Mutations in a minibinder against PTS glucose transporter subunit IIA

The target is PTS glucose transporter subunit IIA from Chloroflexota.

Target sequence: MSAPVTILAPFAGRVVAFADLPDPVFAQGIMGDGVALDPEAVANVTALAPCDGSVAKVFPGGHGIAIESSAGPILLHLGLDTVALKGVGLKALVGDGDQIAAGQPLVELAASSIRAGGTSLLTPIVAIGGQRVEHLATAGTQVRAGDPLMVVHPA

Starting binder sequence: MNIVERKDGKSKRKRAIRKQLKKFEKDEEELEDLAEDMKNNPSSSGKSLYQAIKNKLDLIRKVIPVLKDALQ

Predicted starting complex, target first:
Amino acid sequence: MSAPVTILAPFAGRVVAFADLPDPVFAQGIMGDGVALDPEAVANVTALAPCDGSVAKVFPGGHGIAIESSAGPILLHLGLDTVALKGVGLKALVGDGDQIAAGQPLVELAASSIRAGGTSLLTPIVAIGGQRVEHLATAGTQVRAGDPLMVVHPA
Amino acid sequence: MNIVERKDGKSKRKRAIRKQLKKFEKDEEELEDLAEDMKNNPSSSGKSLYQAIKNKLDLIRKVIPVLKDALQ
């Protein structure tokens, strides 16, 4: 049985609207609706589970976690172009098939090192299954880990 | 119609389209590699995700030729 899910901030940061992202597959809604976070400028970030669910896939290298939630698939895409890191600076703490609870650590990021290498940590959180999104957080505002960002409704 | 401003706008537009095309092609490659990895490592919890990824690839594959045509 499907049910809406509230998506919580995986870390502290500034809310960024998808339309303001520099990557057009996210900005133009091709991947689905969602919201992004720009993490605080700290040396290390631990990305927390934004909702309950199961890990459908840890992307090779750990830059993406796809979660099967009560409202269908949610993608946590850590940074932009981070596939090019090939796992450098990223440590996935979970594996495919794991059950996860909101607030559980998912990925450790060497954030200052990744930024120093010129890679963006802008993090889209995407409802990739065609779900409707009800936005809760206002673009441009600061949030803390666990603050509500949006509600995803089943397709 | 005076083409001077249109020529400058056209050059900027083609540069912007070329940047978008490169990003779409990189994202296509990422999703293709992910889909191949999922196909080779099937998981019962991944069926919904695999279909979503395939649907997104289909959308990207429709956009890329449009952008390429706009550069000719």

All structures and effects on binding described here are computed predictions, not measurements.

The first round makes K26M in the starting design, the initial parent, and predicted binding goes down sharply. K26, on the binder's first helix, only grazes target D81. Methionine lies more fully against that aspartate but offers it no positive charge, which may explain the loss. Binder K56 also loses its hydrogen bond to the backbone of target I30.

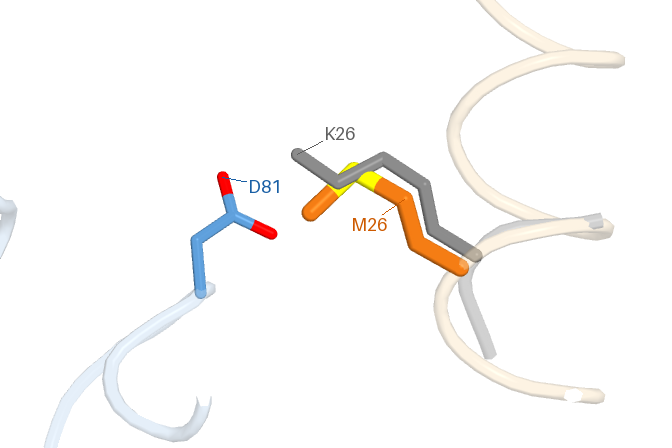
K26M beside target D81, with the old side chain in gray, the new one in orange and the target residue in blue. The close-ups each come from a single predicted structure, whose polar contacts are dashed; the text goes by what most predictions agree on, which may be fewer bonds.

Introducing Q20N and G46F in round two lowers the binder's predicted affinity. The shorter asparagine gives up a hydrogen bond to target Q28 and rests against target P24, while F46, on the second helix, makes fuller contact with target A56. Binder A52 leaves target I128, and binder K56 loses its hydrogen bond. Neither mutation can be blamed alone.

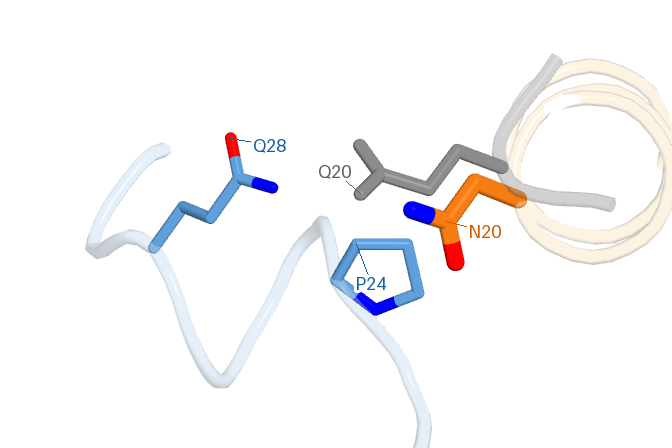
Q20N with target P24 and Q28.

Round three tests S48A, and the prediction is a large impairment. S48, on the second helix, makes only glancing contact with target E68 and P73, yet without its hydroxyl the binder cannot be placed reliably. Such light contacts do not explain so large an effect.

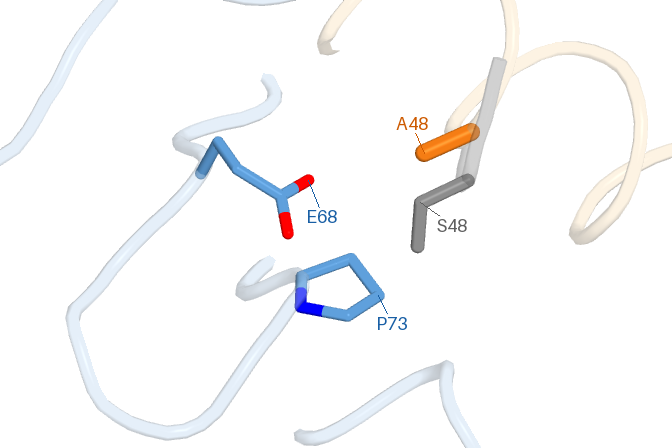
S48A laid onto the parent's pose, with target E68 and P73.

With S45A in round four, modelled binding weakens greatly, and the binder's position becomes uncertain. S45, also on the second helix, brushes target S54, V55, A56, E68 and G97. A small polar group may suit this spot, although the parent shows no firm interaction to confirm it.

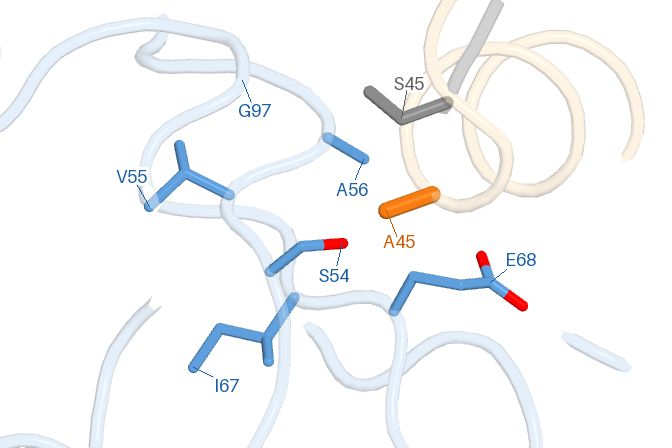
S45A laid onto the parent's pose, with target S54, V55, A56, I67, E68 and G97.

The variant of round five, carrying E30D and I60V, is predicted to bind far worse. On the first helix, D30 keeps the glutamate's hydrogen bonds to target H63 and H77 and its contact with V83, and adds target F59. On the second, the smaller V60 nearly loses touch with target V25, and binder A52 parts from target I128. Looser packing may contribute, but the two mutations are not separated.

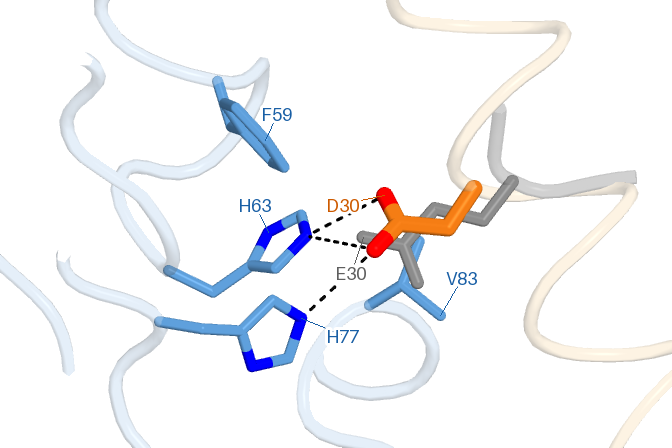
E30D with target F59, H63, H77 and V83.

Round six pairs F24N with L59F, and predicted binding goes down. F24, on the first helix, covers the nonpolar target residues P24, V25 and I30, whereas asparagine holds no lasting contact. Binder F59 takes over that patch from the second helix, and the binder shifts, its K23 leaving target P24 for a salt bridge with target D23. The new arrangement apparently does not make up for the old.

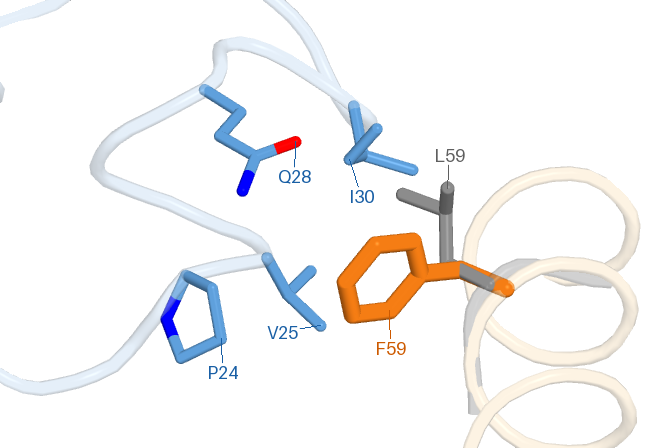
L59F with target P24, V25, Q28 and I30, the parent laid onto the new pose.

Introducing I60L in round seven lowers the computed affinity. The side chain moves from target V25 to target I30, which binder K56 now also leans against. Since the two isomers are similarly hydrophobic, shape probably matters here, with isoleucine better placed to reach V25.

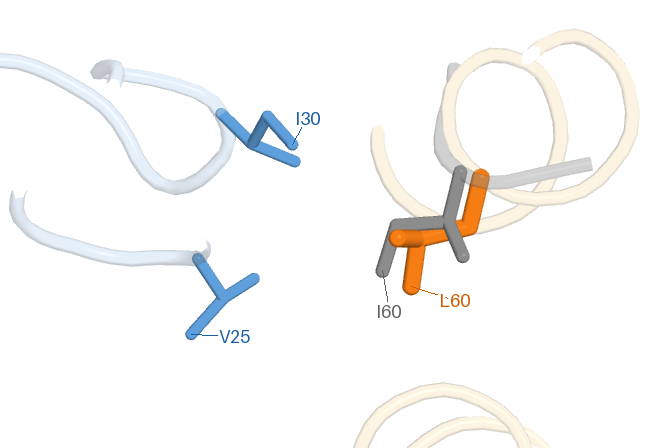
I60L with target V25 and I30.

Round eight combines K26R and E30K, for a large predicted impairment. No reliable binding arrangement emerges. Arginine preserves the charge near target D81, but lysine reverses the charge facing target H63 and H77 and cannot accept their hydrogen bonds. E30K is the likelier culprit on chemical grounds, though it is not tested alone.

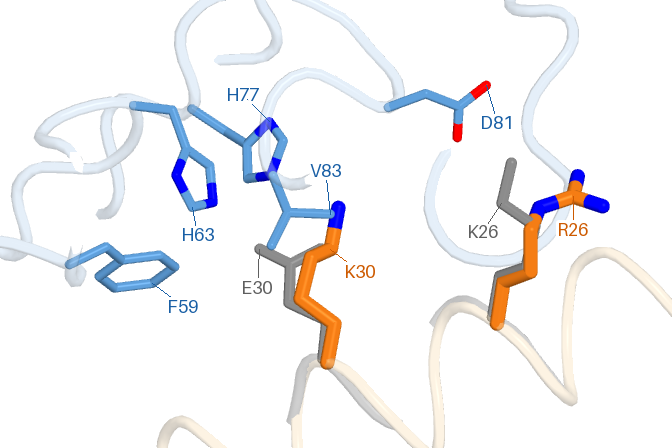
E30K and K26R laid onto the parent's pose, with target F59, H63, H77, D81 and V83.

With D37Y and S45I in round nine, predicted binding weakens severely, and the model cannot seat the binder with confidence. Tyrosine removes the first helix's salt bridge to target K57, and isoleucine replaces a serine already found sensitive to mutation. Either change could be responsible.

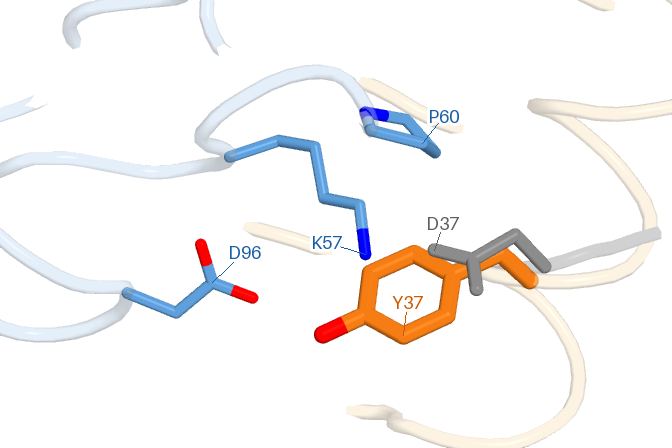
D37Y laid onto the parent's pose, with target K57, P60 and D96.

The variant of round ten, carrying K23I and S48H, is predicted to bind better. Where serine scarcely reached, H48 hydrogen-bonds to target E68 and lies against both E68 and P73. Binder I23 keeps the contact with target P24 and adds target D23, and binder D27 no longer sits near the like charge of target D81. Fuller contact on both helices plausibly helps, though the credit cannot be divided. This variant replaces the starting design as the parent.

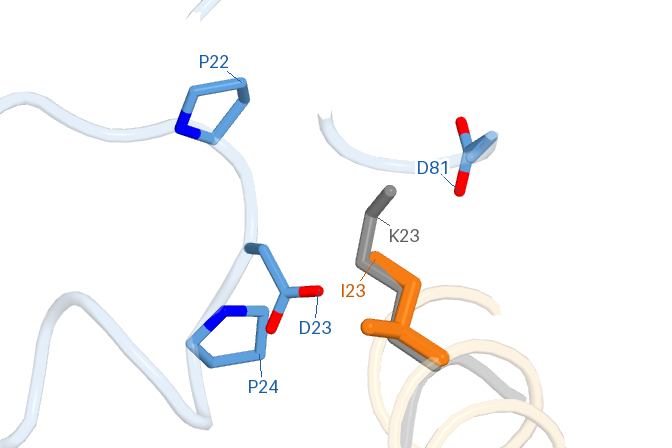
K23I with target P22, D23, P24 and D81.

Round eleven makes F24L and A52R in the new parent, and predicted binding drops steeply, leaving no dependable pose. Leucine removes the aromatic ring over target P24, V25 and I30, while arginine puts a long, charged chain where a methyl group met target I128. Both lost coverage and crowding are possible causes.

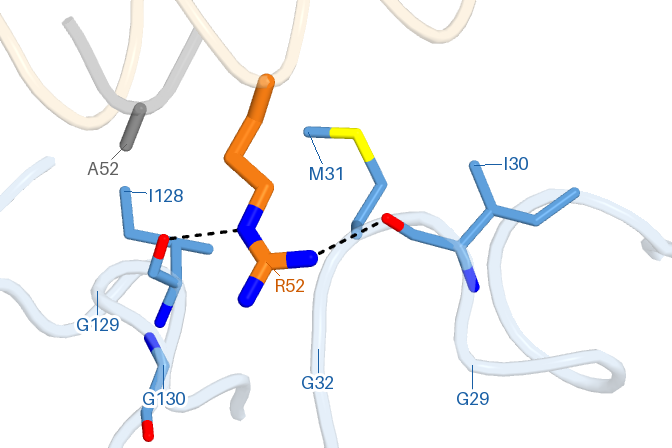
A52R with nearby target residues, including I30, M31, I128 and G129.

Introducing K26M into this parent in round twelve greatly lowers its predicted affinity. Here binder K26 forms a salt bridge with target D81, which methionine cannot make, and the variant has no well-defined placement. The same loss in two parents suggests that the positive charge is valuable.

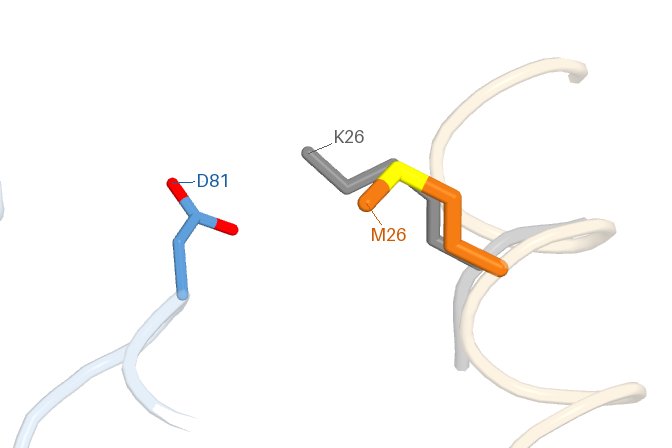
K26M laid onto the parent's pose, with target D81.

Round thirteen tests E30I, and a severe impairment is predicted. The parent's glutamate hydrogen-bonds to target H63 and H77 and rests against H63 and V83. Isoleucine has no polar group for the histidines, a likely reason why the complex can no longer be modelled with confidence.

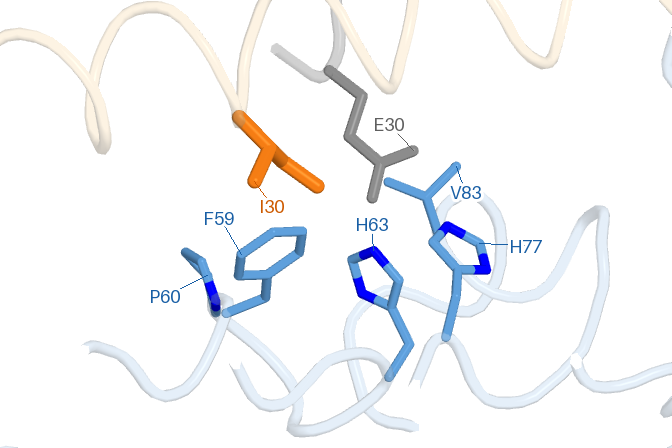
E30I with target F59, P60, H63, H77 and V83.

With E30V and K56L in round fourteen, computed binding weakens greatly. V30 makes no persistent contact, and its neighbour L31 loses target M31. Binder L56 touches target I30 and M31 but lacks the lysine's hydrogen bond to the I30 backbone and its contact with target I128. Each helix thus loses a polar attachment, and both losses may count.

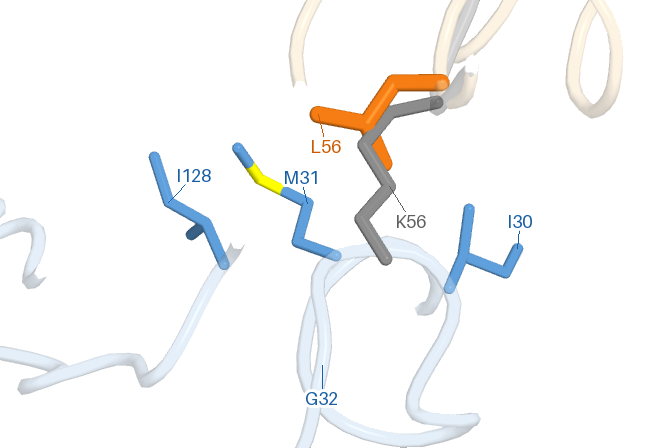
K56L with target I30, M31, G32 and I128.

The variant of round fifteen, carrying Q20R and L31P, is expected to bind far worse, and its placement is unresolved. In the parent, Q20 lies against target P24 and L31 against target M31. Proline lacks the backbone hydrogen that a helix needs and may distort the first helix, although a cost from the arginine cannot be excluded.

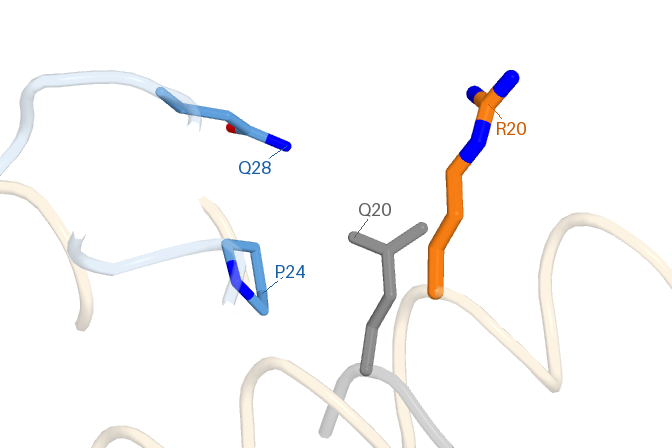
Q20R with target P24 and Q28.

Round sixteen makes F24L alone, and predicted binding falls sharply. Leucine still reaches target P24 but loses V25 and I30. Hydrophobicity alone therefore seems insufficient, and the breadth of the ring probably lets it span the patch. F24L could by itself account for round eleven, which leaves the effect of A52R unknown.

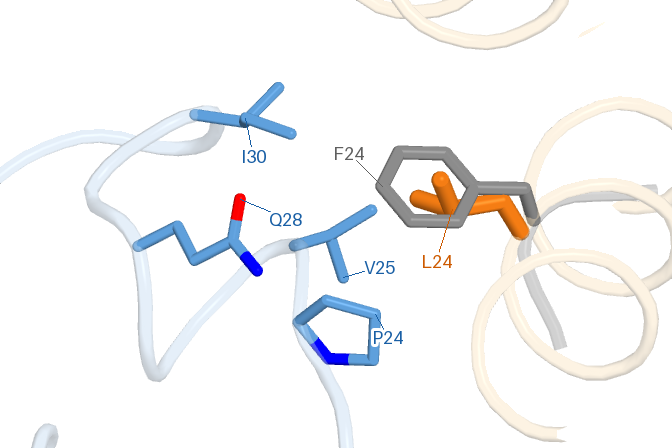
F24L with target P24, V25, Q28 and I30.

Introducing E30N and K56E in round seventeen lowers the predicted affinity by a wide margin, with no trustworthy pose. Asparagine offers target H63 and H77 a shorter, neutral partner, and glutamate cannot donate the lysine's hydrogen bond to the backbone of target I30. Their separate costs are unknown.

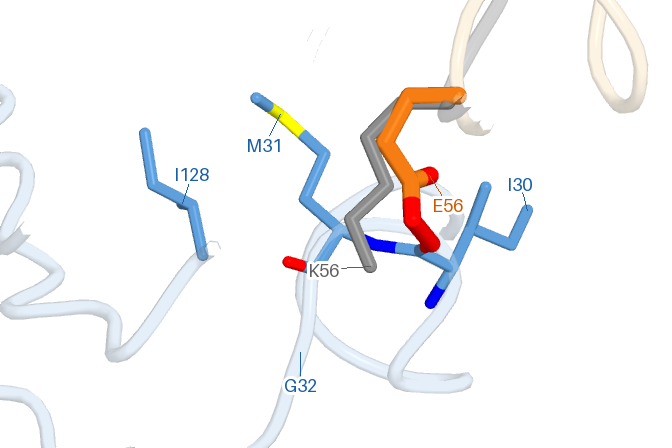
K56E with target I30, M31, G32 and I128.

Round eighteen tests D27H, and the prediction is an improvement. D27, on the first helix, touches target V25 but holds its negative charge close to that of target D23. Histidine instead hydrogen-bonds to D23 and fits against target D23, V25 and F26. Elsewhere, binder L49 gains target P73 and I128, while binder I23 loses target D23, I60 loses target V25, and E30 loses its bond to target H77. Trading repulsion for a hydrogen bond and broader packing appears to outweigh those losses, and the mutation is kept.

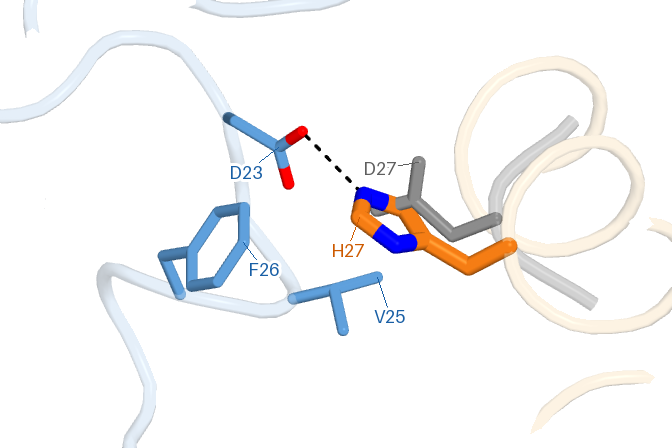
D27H with target D23, V25 and F26.

The best design overall carries K23I, D27H and S48H. It is predicted to bind far better than the starting design, and its interface is modelled with confidence.

Final binder sequence: MNIVERKDGKSKRKRAIRKQLKIFEKHEEELEDLAEDMKNNPSSSGKHLYQAIKNKLDLIRKVIPVLKDALQ

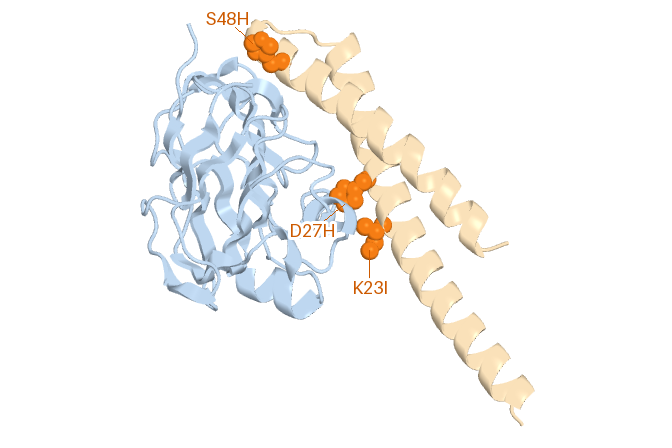
The final complex, with the target in pale blue, the binder in pale orange and the side chains that differ from the start as orange spheres.

Against this target, the predictions favor two helices that cover its nonpolar surface and match the polar groups around it. On the binder's first helix, they favor phenylalanine at 24 to span target P24, V25 and I30, lysine at 26 to pair with target D81, histidine at 27 to bond with target D23, and glutamate at 30 to reach target H63. Isoleucine at 23 is supported only jointly with histidine at 48. Binder L31 on target M31, L34 on target K57 and F59, and D37 paired with target K57 complete this face, though their individual worth is untested.

On the second helix, the predictions favor polar side chains at 45 and 48, where serine and histidine hydrogen-bond to target S54 and E68 in the final model. Binder L49 covers target A56, A66, P73 and I128, while A52, K56 and L59 extend the packing over target I128, M31 and I30. The predictions disfavor an acid beside target D23, a smaller side chain at binder position 24, leucine in place of isoleucine at 60, and nonpolar replacements at 26, 30, 45 and 48.